Engineer: The target is S-adenosylmethionine decarboxylase proenzyme from Thermoplasmatales: MEVGVGIHIIADFYGVDSELIATTERMYPIIEGAVEYGRLTKISSDYYQFRPKGASGIVLLAESHLSFHTWPEYGLVTLDIYTCGDPKTADDAFAYLVDKLRPTSISTRKIVRGDMIEEAGENQIEEAALH

The starting design is a 94-residue minibinder: GVLEIKGKDFTLRIYDLEKLSAEDQKEMLKVIREIAKDVEREMKENPEKFEQPFFALKSFEVELKSGKKARLVVFYDNLSGEPVVKVSIFPVNQ

Predicted structure:
């Protein structure tokens, strides 16, 4: 079984403290901390403060990205971590986020990206590419 | 660091255990072995749950005899087809 070109973790964190996720000031150290803890290589980041509350952001990584959106009114963070490097880096960053955001429940998916590269050379991917 | 313990049903992967004191490491290993037993039991009782390739098993706080606290984050990962139960350990600031 081939490991494509990357691992993508997609997650929804529920039951997160609304005050914690209301501002970029609070989210910044958490997100940057996750990147540092996971030993991902940061290139740049950009954060946006919504009014009256809520934050979005993206960290561009040498290995791909980490992005998030918060919904303080629902106690919700939606996020994704994509890495084409060592899959353990995304796993570690993700575990860090769970520890710092303290959700009461999580919906997650972990997807192999570009998993048909060797199969594409064998012309089998087109039948599976619908999904 | 990483400590791996291979089992019949899954590999148990433990991160950062060595960051705890020697006394706390021994106690933490007992907690983690109980987690592994619980997962083995749950795989037998709810096998359809473990058809998902990746999901959060549990996240909780442990108070050690030293008075120190740590949070554990536990995931099941079978994306590769080789099942892993991952345990990450985060000391609680007190």
């Amino acid at each position: 079984m081939e490991v494509g070109v990357g691992i993508h973790i997609i997650a929804d964190f529920y039951g997160v403290d609304s005050e914690l996720i209301a501002t970029t000031e609070r989210m910044y150290p958490i997100i940057e901390g996750a990147v540092e803890y996971g030993r991902l290589t940061k290139i740049s980041s950009d954060y946006y403060q919504f009014r009256p509350k809520g934050a979005s952001g993206i960290v561009l990584l040498a290995e791909s990205h980490l992005s998030f959106h918060t919904w303080p009114e629902y106690g919700l963070v939606t996020l994704d971590i994509y890495t084409c490097g060592d899959p353990k880096t995304a796993d570690d960053a993700f575990a860090y986020l769970v520890d710092k955001l303290r959700p009461t429940s999580i919906s997650t998916r972990k997807i192999v990206r570009g998993d048909m590269i060797e199969e594409a050379g064998e012309n089998q991917i087109e039948e599976a590419a619908l999904h | 660091g990483v400590l791996e313990i291979k089992g019949k049903d899954f590999t148990l992967r433990i991160y950062d255990l060595e960051k705890l004191s020697a006394e706390d490491q021994k106690e933490m290993l007992k907690v983690i072995r109980e987690i592994a037993k619980d997962v083995e039991r749950e795989m037998k009782e709810n096998p359809e749950k473990f058809e998902q390739p990746f999901f959060a098993l549990k996240s909780f706080e442990v108070e050690l005899k030293s008075g120190k606290k740590a949070r554990l984050v536990v995931f099941y990962d079978n994306l590769s087809g080789e099942p892993v139960v991952k345990v990450s350990i985060f000391p609680v600031n007190q």

How does it sit?

Analyst: The binder lays its strands across a target helix carrying F94, A95, V98 and D99, and reaches the neighbouring target strands at I9, I106 and K110. All structures here, and all changes in binding, are computed estimates rather than measurements.

Engineer: The binder's V73, on strand 4, rests against the target's A95, V98 and D99. How does V73N affect the thermodynamic favourability of binding?

Analyst: It is predicted to fall sharply relative to the start, and no reliable bound arrangement emerges. A polar amide probably suits the nonpolar surface of A95 and V98 poorly.

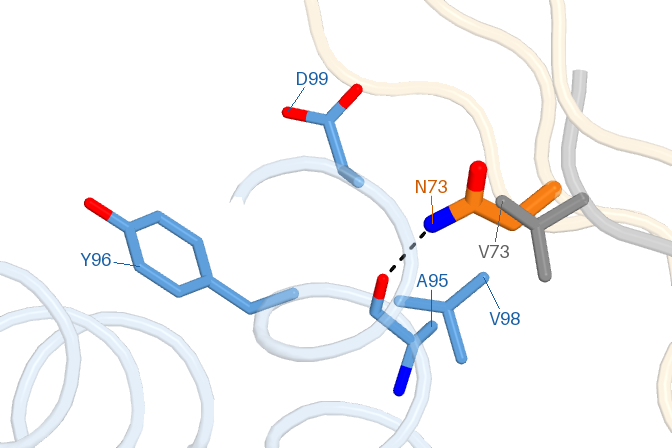
V73N, with the old side chain in gray, the new one in orange, and target residues A95, Y96, V98 and D99 in blue. Each close-up shows one of several predicted models, with close polar atoms joined by dashes; the text goes by what most predictions agree on, which may be fewer bonds.

Engineer: The binder's R71, also on strand 4, forms a salt bridge with target D99 and lies against the like-charged R102. Could R71M give a tighter hold?

Analyst: No, the predicted hold is much looser, and the binder's placement is uncertain. Methionine removes the repulsion but also the salt bridge, which seems to matter more.

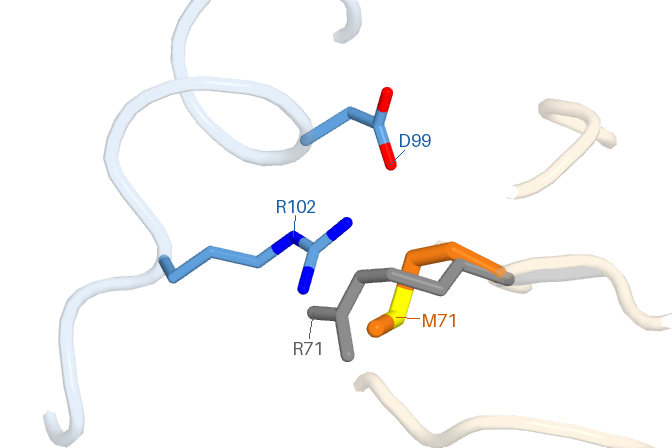
R71M laid onto the earlier design's pose, beside target D99 and R102.

Engineer: On the same strand, F75 touches the target's F94 and V98. How's binding affected by F75Y?

Analyst: Very positively, in the prediction, making this the best design so far, and Y75 is carried forward. The tyrosine contacts target D91, F94 and A95, while binder F54 loses its packing against target T108. The hydroxyl may suit the polar edge near D91 while the ring still covers F94.

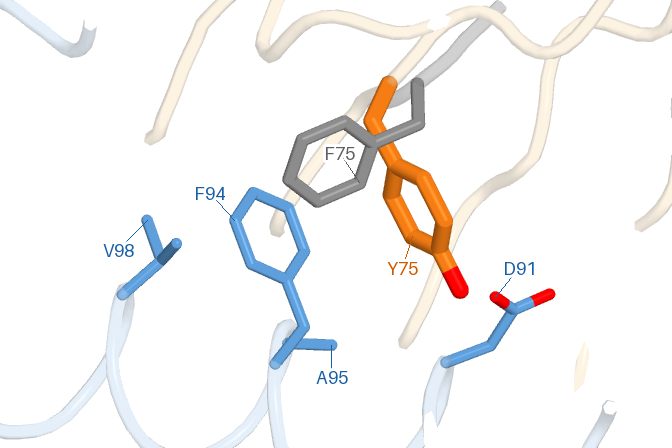
F75Y with target D91, F94, A95 and V98.

Engineer: The binder's F90, on strand 5, nestles among target Y37, A95, Y96 and D99. Is F90R a favourable change?

Analyst: No, it is predicted to be strongly unfavourable, with no dependable pose. Arginine could in principle pair with D99, but that apparently cannot replace a ring packed beside two tyrosines.

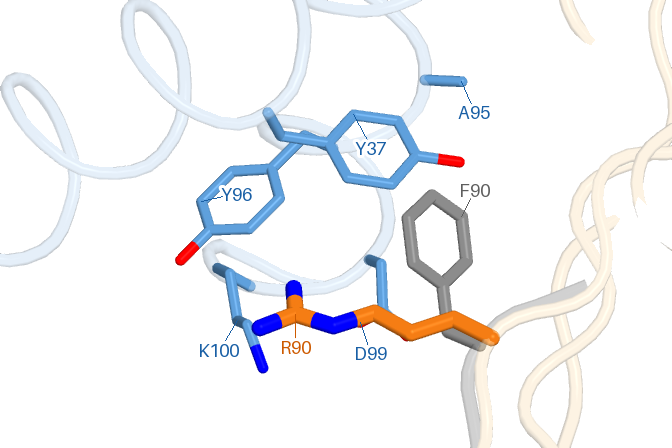
F90R laid onto the earlier design's pose, among target Y37, A95, Y96, D99 and K100.

Engineer: Nearby on strand 5, S88 only grazes target A95. How does binding shift, if at all, with S88Y?

Analyst: Predicted binding shifts downward. The tyrosine contacts target Y37, D92 and A95 and hydrogen-bonds to D92. Binder F54 also regains target T108, and binder Y75 hydrogen-bonds to the backbone of target D91. These added contacts don't explain the decline.

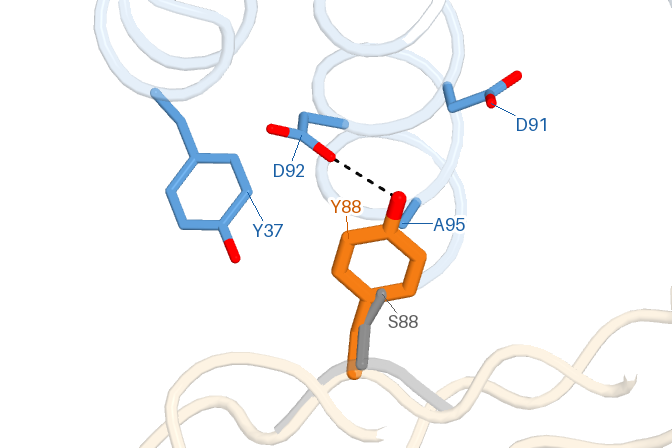
S88Y with target Y37, D91, D92 and A95.

Engineer: The binder's D77, on strand 4, makes a salt bridge with target K110 but sits near the acidic target residue D91. What does D77W do to the favourability of binding?

Analyst: The computed favourability drops steeply, and the complex has no trustworthy geometry. Losing the charge pair is a likely cause, and the bulky indole may add crowding.

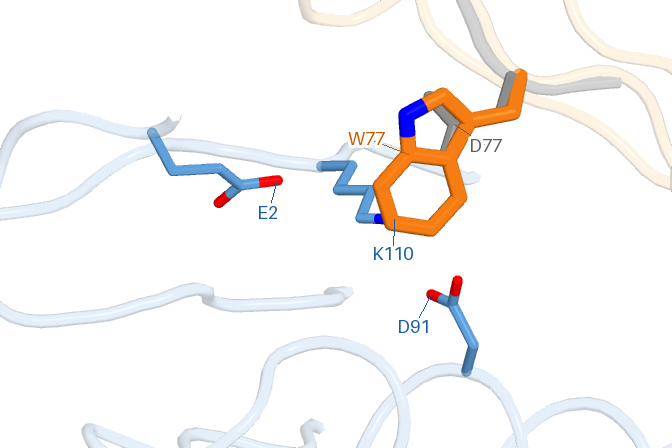
D77W laid onto the earlier design's pose, near target E2, D91 and K110.

Engineer: Back at binder S88, with its glancing contact on target A95, could S88L tighten the hold?

Analyst: No, a far looser hold is expected, without a clear placement. Both leucine and tyrosine do worse than serine, so this spot may prefer a small side chain.

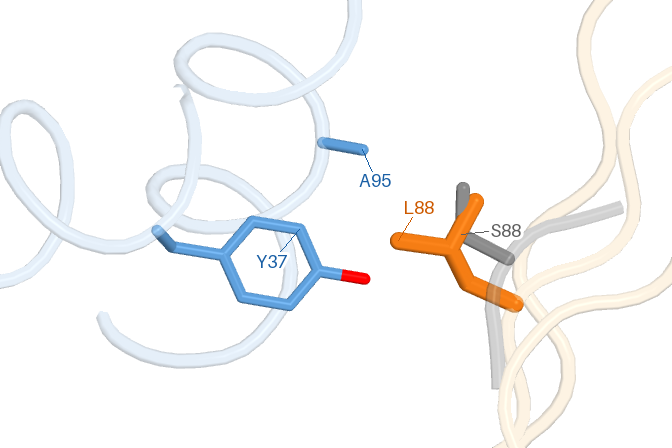
S88L with target Y37 and A95.

Engineer: The binder's A56, on strand 3, just brushes target F94 and I106 in the best design so far. How's binding affected by A56I?

Analyst: Negatively, as modelled. Isoleucine packs against both residues, but binder Y75 loses contact with target F94. Its branching next to the backbone may put bulk where it disturbs that packing.

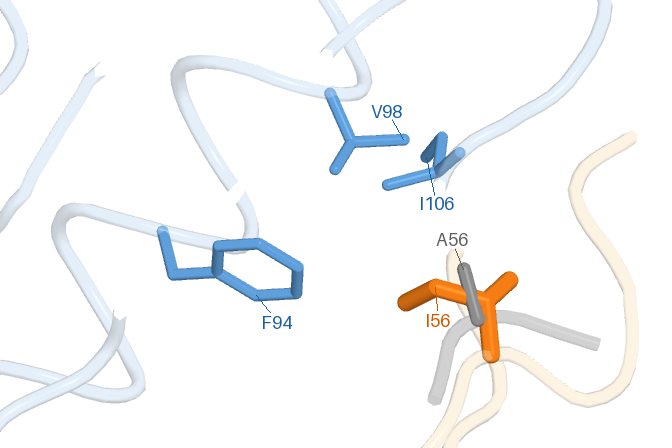
A56I with target F94, V98 and I106.

Engineer: The binder's K86, on strand 5, forms a salt bridge with target D91, close to the positive charge of target K110. Would K86Q be favourable?

Analyst: No, the prediction is highly unfavourable and leaves the pose unresolved. Neutral glutamine cannot keep the salt bridge, and relief from K110 presumably fails to compensate.

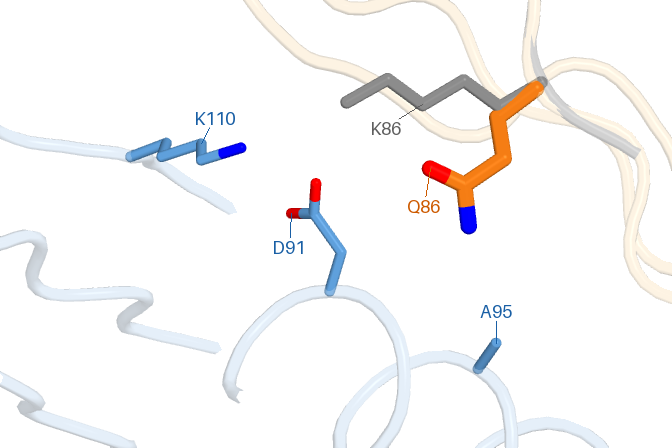
K86Q with target D91, A95 and K110.

Engineer: The binder's Y75 lies against target D91, F94 and A95. Which way does binding shift with Y75H?

Analyst: Far downward, by the prediction, so tyrosine stays. Histidine keeps only the F94 contact, suggesting that its smaller, more polar ring covers too little of the helix.

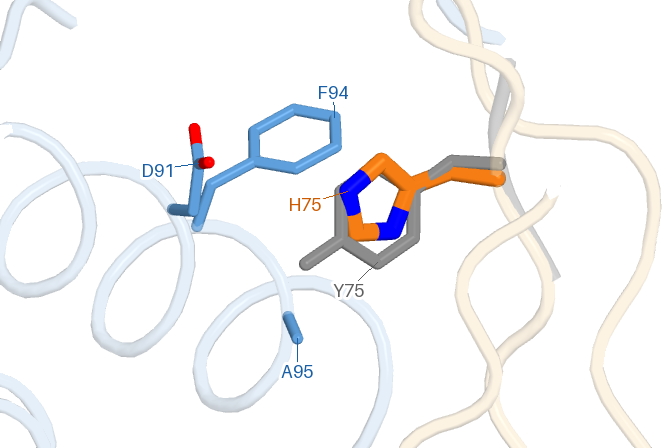
Y75H with target D91, F94 and A95.

Engineer: Binder A56 still scarcely reaches target F94 and I106. How is the favourability of binding affected by A56L?

Analyst: It is predicted to go up, and F75Y/A56L becomes the best design so far. Leucine settles against target V98 and I106. It branches one carbon farther out than isoleucine, which may let it fill this hydrophobic space without disturbing binder Y75.

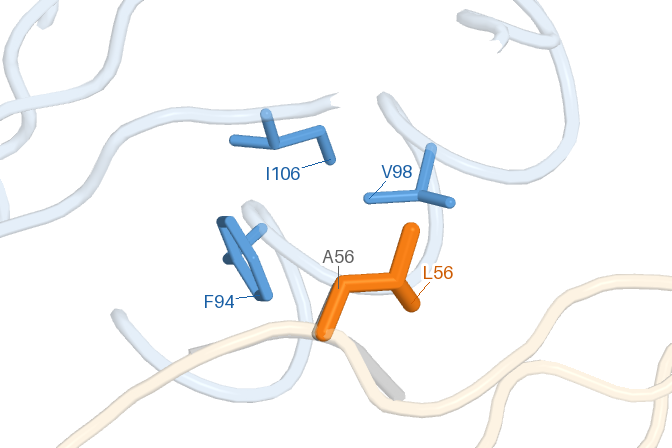
A56L with target F94, V98 and I106.

Engineer: With L56 in place, binder S88 still only skims target A95. Could S88Y give this design a tighter hold?

Analyst: No, the modelled hold is again looser. Tyrosine meets target Y37, D92 and A95, hydrogen-bonding to both the side chain and backbone of D92. The contacts offer no explanation, though accommodating the ring may carry a cost.

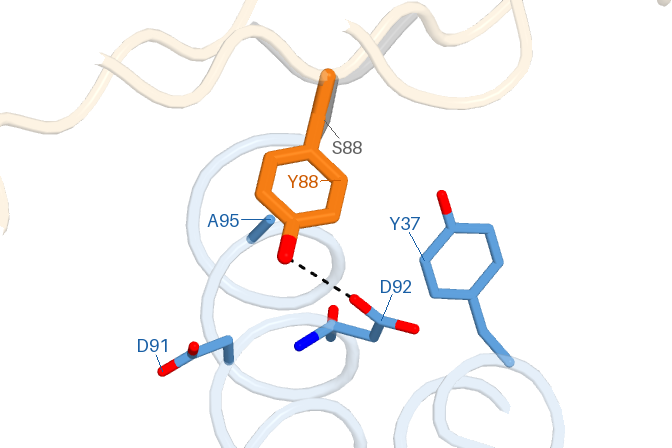
S88Y beside target Y37, D91, D92 and A95.

Engineer: The binder's Y15, on strand 2, leans on target K88. How's binding affected by Y15N?

Analyst: Positively, in the prediction, so F75Y/A56L/Y15N is now the best design so far. Asparagine hydrogen-bonds to target D92, and binder V2 takes up contact with target K88. The compact amide seems to add a polar link while leaving that lysine a packing partner.

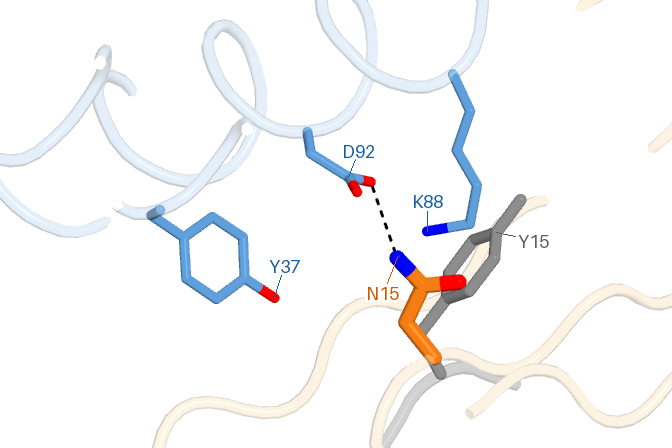
Y15N with target Y37, K88 and D92.

Engineer: Binder F90 spans target Y37, A95, Y96 and D99. Is F90I a favourable substitution?

Analyst: No, it is computed to be very unfavourable. Isoleucine retains Y37 and D99 but loses A95 and Y96. Hydrophobicity alone appears insufficient without the ring's reach and flat shape.

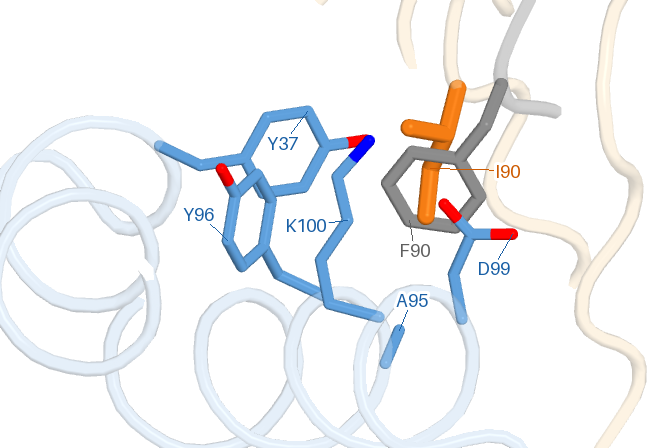
F90I with target Y37, A95, Y96, D99 and K100.

Engineer: Binder D77 pairs with target K110, next to target D91. How does binding shift with D77S?

Analyst: It is predicted to shift steeply downward, with no convincing pose. Since small serine and bulky tryptophan both fare badly, the missing negative charge is a likelier explanation than crowding.

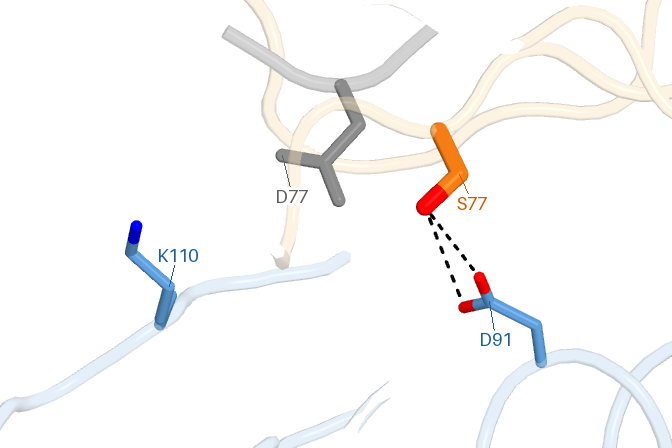
D77S with target D91 and K110.

Engineer: Returning to binder F90 and its patch of target Y37, A95, Y96 and D99, what does F90K do to the favourability of binding?

Analyst: It goes far down in the prediction, and the binder cannot be placed reliably. Like arginine, lysine offers a charge for D99, but probably sacrifices the broad packing that phenylalanine supplies.

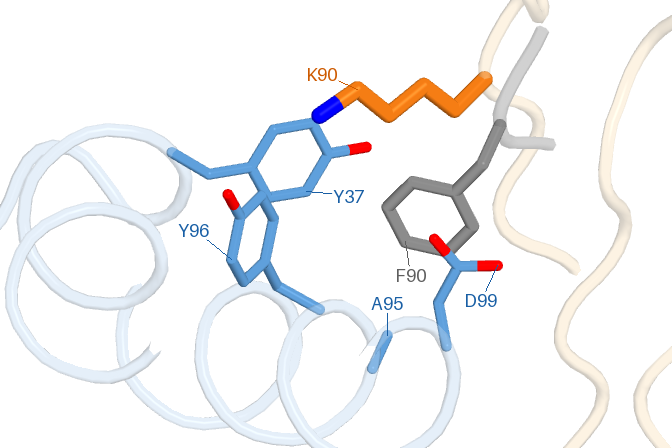
F90K with target Y37, A95, Y96 and D99.

Engineer: The binder's F54, on strand 3, contacts target I9, F94, T108 and K110, with a backbone hydrogen bond to T108. Could F54Y tighten the hold?

Analyst: No, a looser hold is predicted. Tyrosine keeps the backbone bond and adds a hydrogen bond to target D91, but loses the packing on T108. The new bond may not repay the cost of taking a hydroxyl out of water.

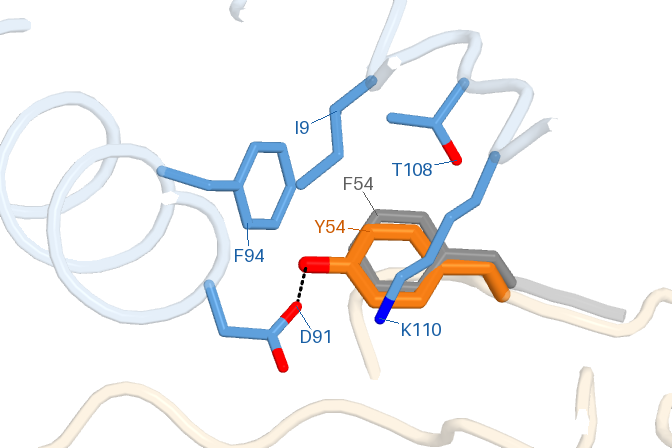
F54Y with target I9, D91, F94, T108 and K110.

Engineer: L79, in a binder loop, rests on target K110 and V112. How's binding affected by L79E?

Analyst: Very negatively, as computed. Glutamate touches both residues but forms no salt bridge with K110, and binder R71 loses its packing against target D99. A charge probably sits poorly against valine and the hydrocarbon stem of lysine.

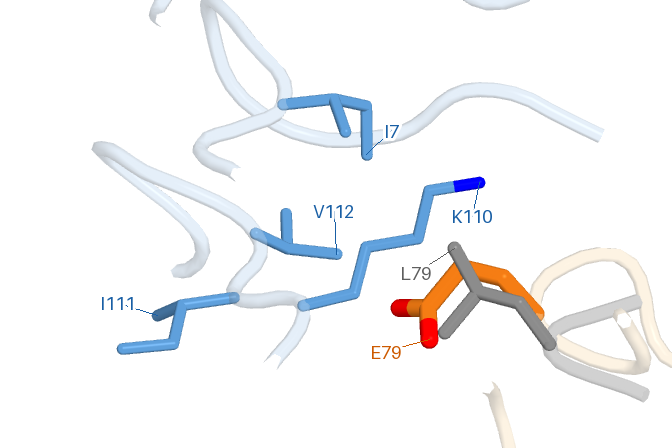
L79E with target I7, K110, I111 and V112.

Engineer: Which design ranks best overall?

Analyst: Y15N/A56L/F75Y, which has a confidently modelled interface and is predicted to bind far better than the start: GVLEIKGKDFTLRINDLEKLSAEDQKEMLKVIREIAKDVEREMKENPEKFEQPFFLLKSFEVELKSGKKARLVVYYDNLSGEPVVKVSIFPVNQ

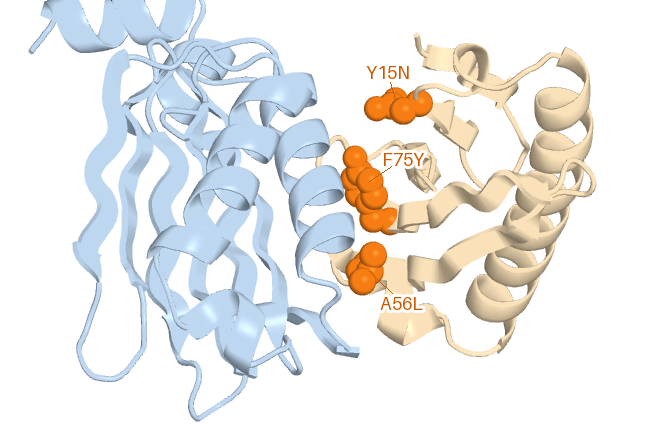
The whole final complex, with the target in pale blue, the binder in pale orange, and the side chains that differ from the start as orange spheres.

Engineer: What does this target want from a binder?

Analyst: The predictions favour a closely fitted, largely nonpolar centre. On the binder, that means phenylalanine at 54 against target I9 and F94, leucine at 56 against V98 and I106, valine at 73 against A95 and V98, and phenylalanine at 90 against Y37 and Y96. Tyrosine suits binder position 75, where it covers target F94 and A95 and, in the final design, hydrogen-bonds to the backbone of D91. Leucine at 79 extends the packing to target K110 and V112.

Around that centre, they favour complementary charges, even with like charges nearby: binder R71 with target D99, binder D77 with target K110, and binder K86 with target D91. A compact amide at binder position 15 suits target D92. Binder D16 hydrogen-bonds to target Y37, though no substitution tests its importance.

They argue against removing those salt bridges, making binder position 73 polar, putting charge at 79 or 90, shrinking the side chains at 75 or 90, and enlarging S88. Similar residues are not interchangeable: leucine is predicted to help at 56 where isoleucine hurts, and an added hydroxyl to help at 75 but hurt at 54. Extra contacts alone do not guarantee better predicted binding.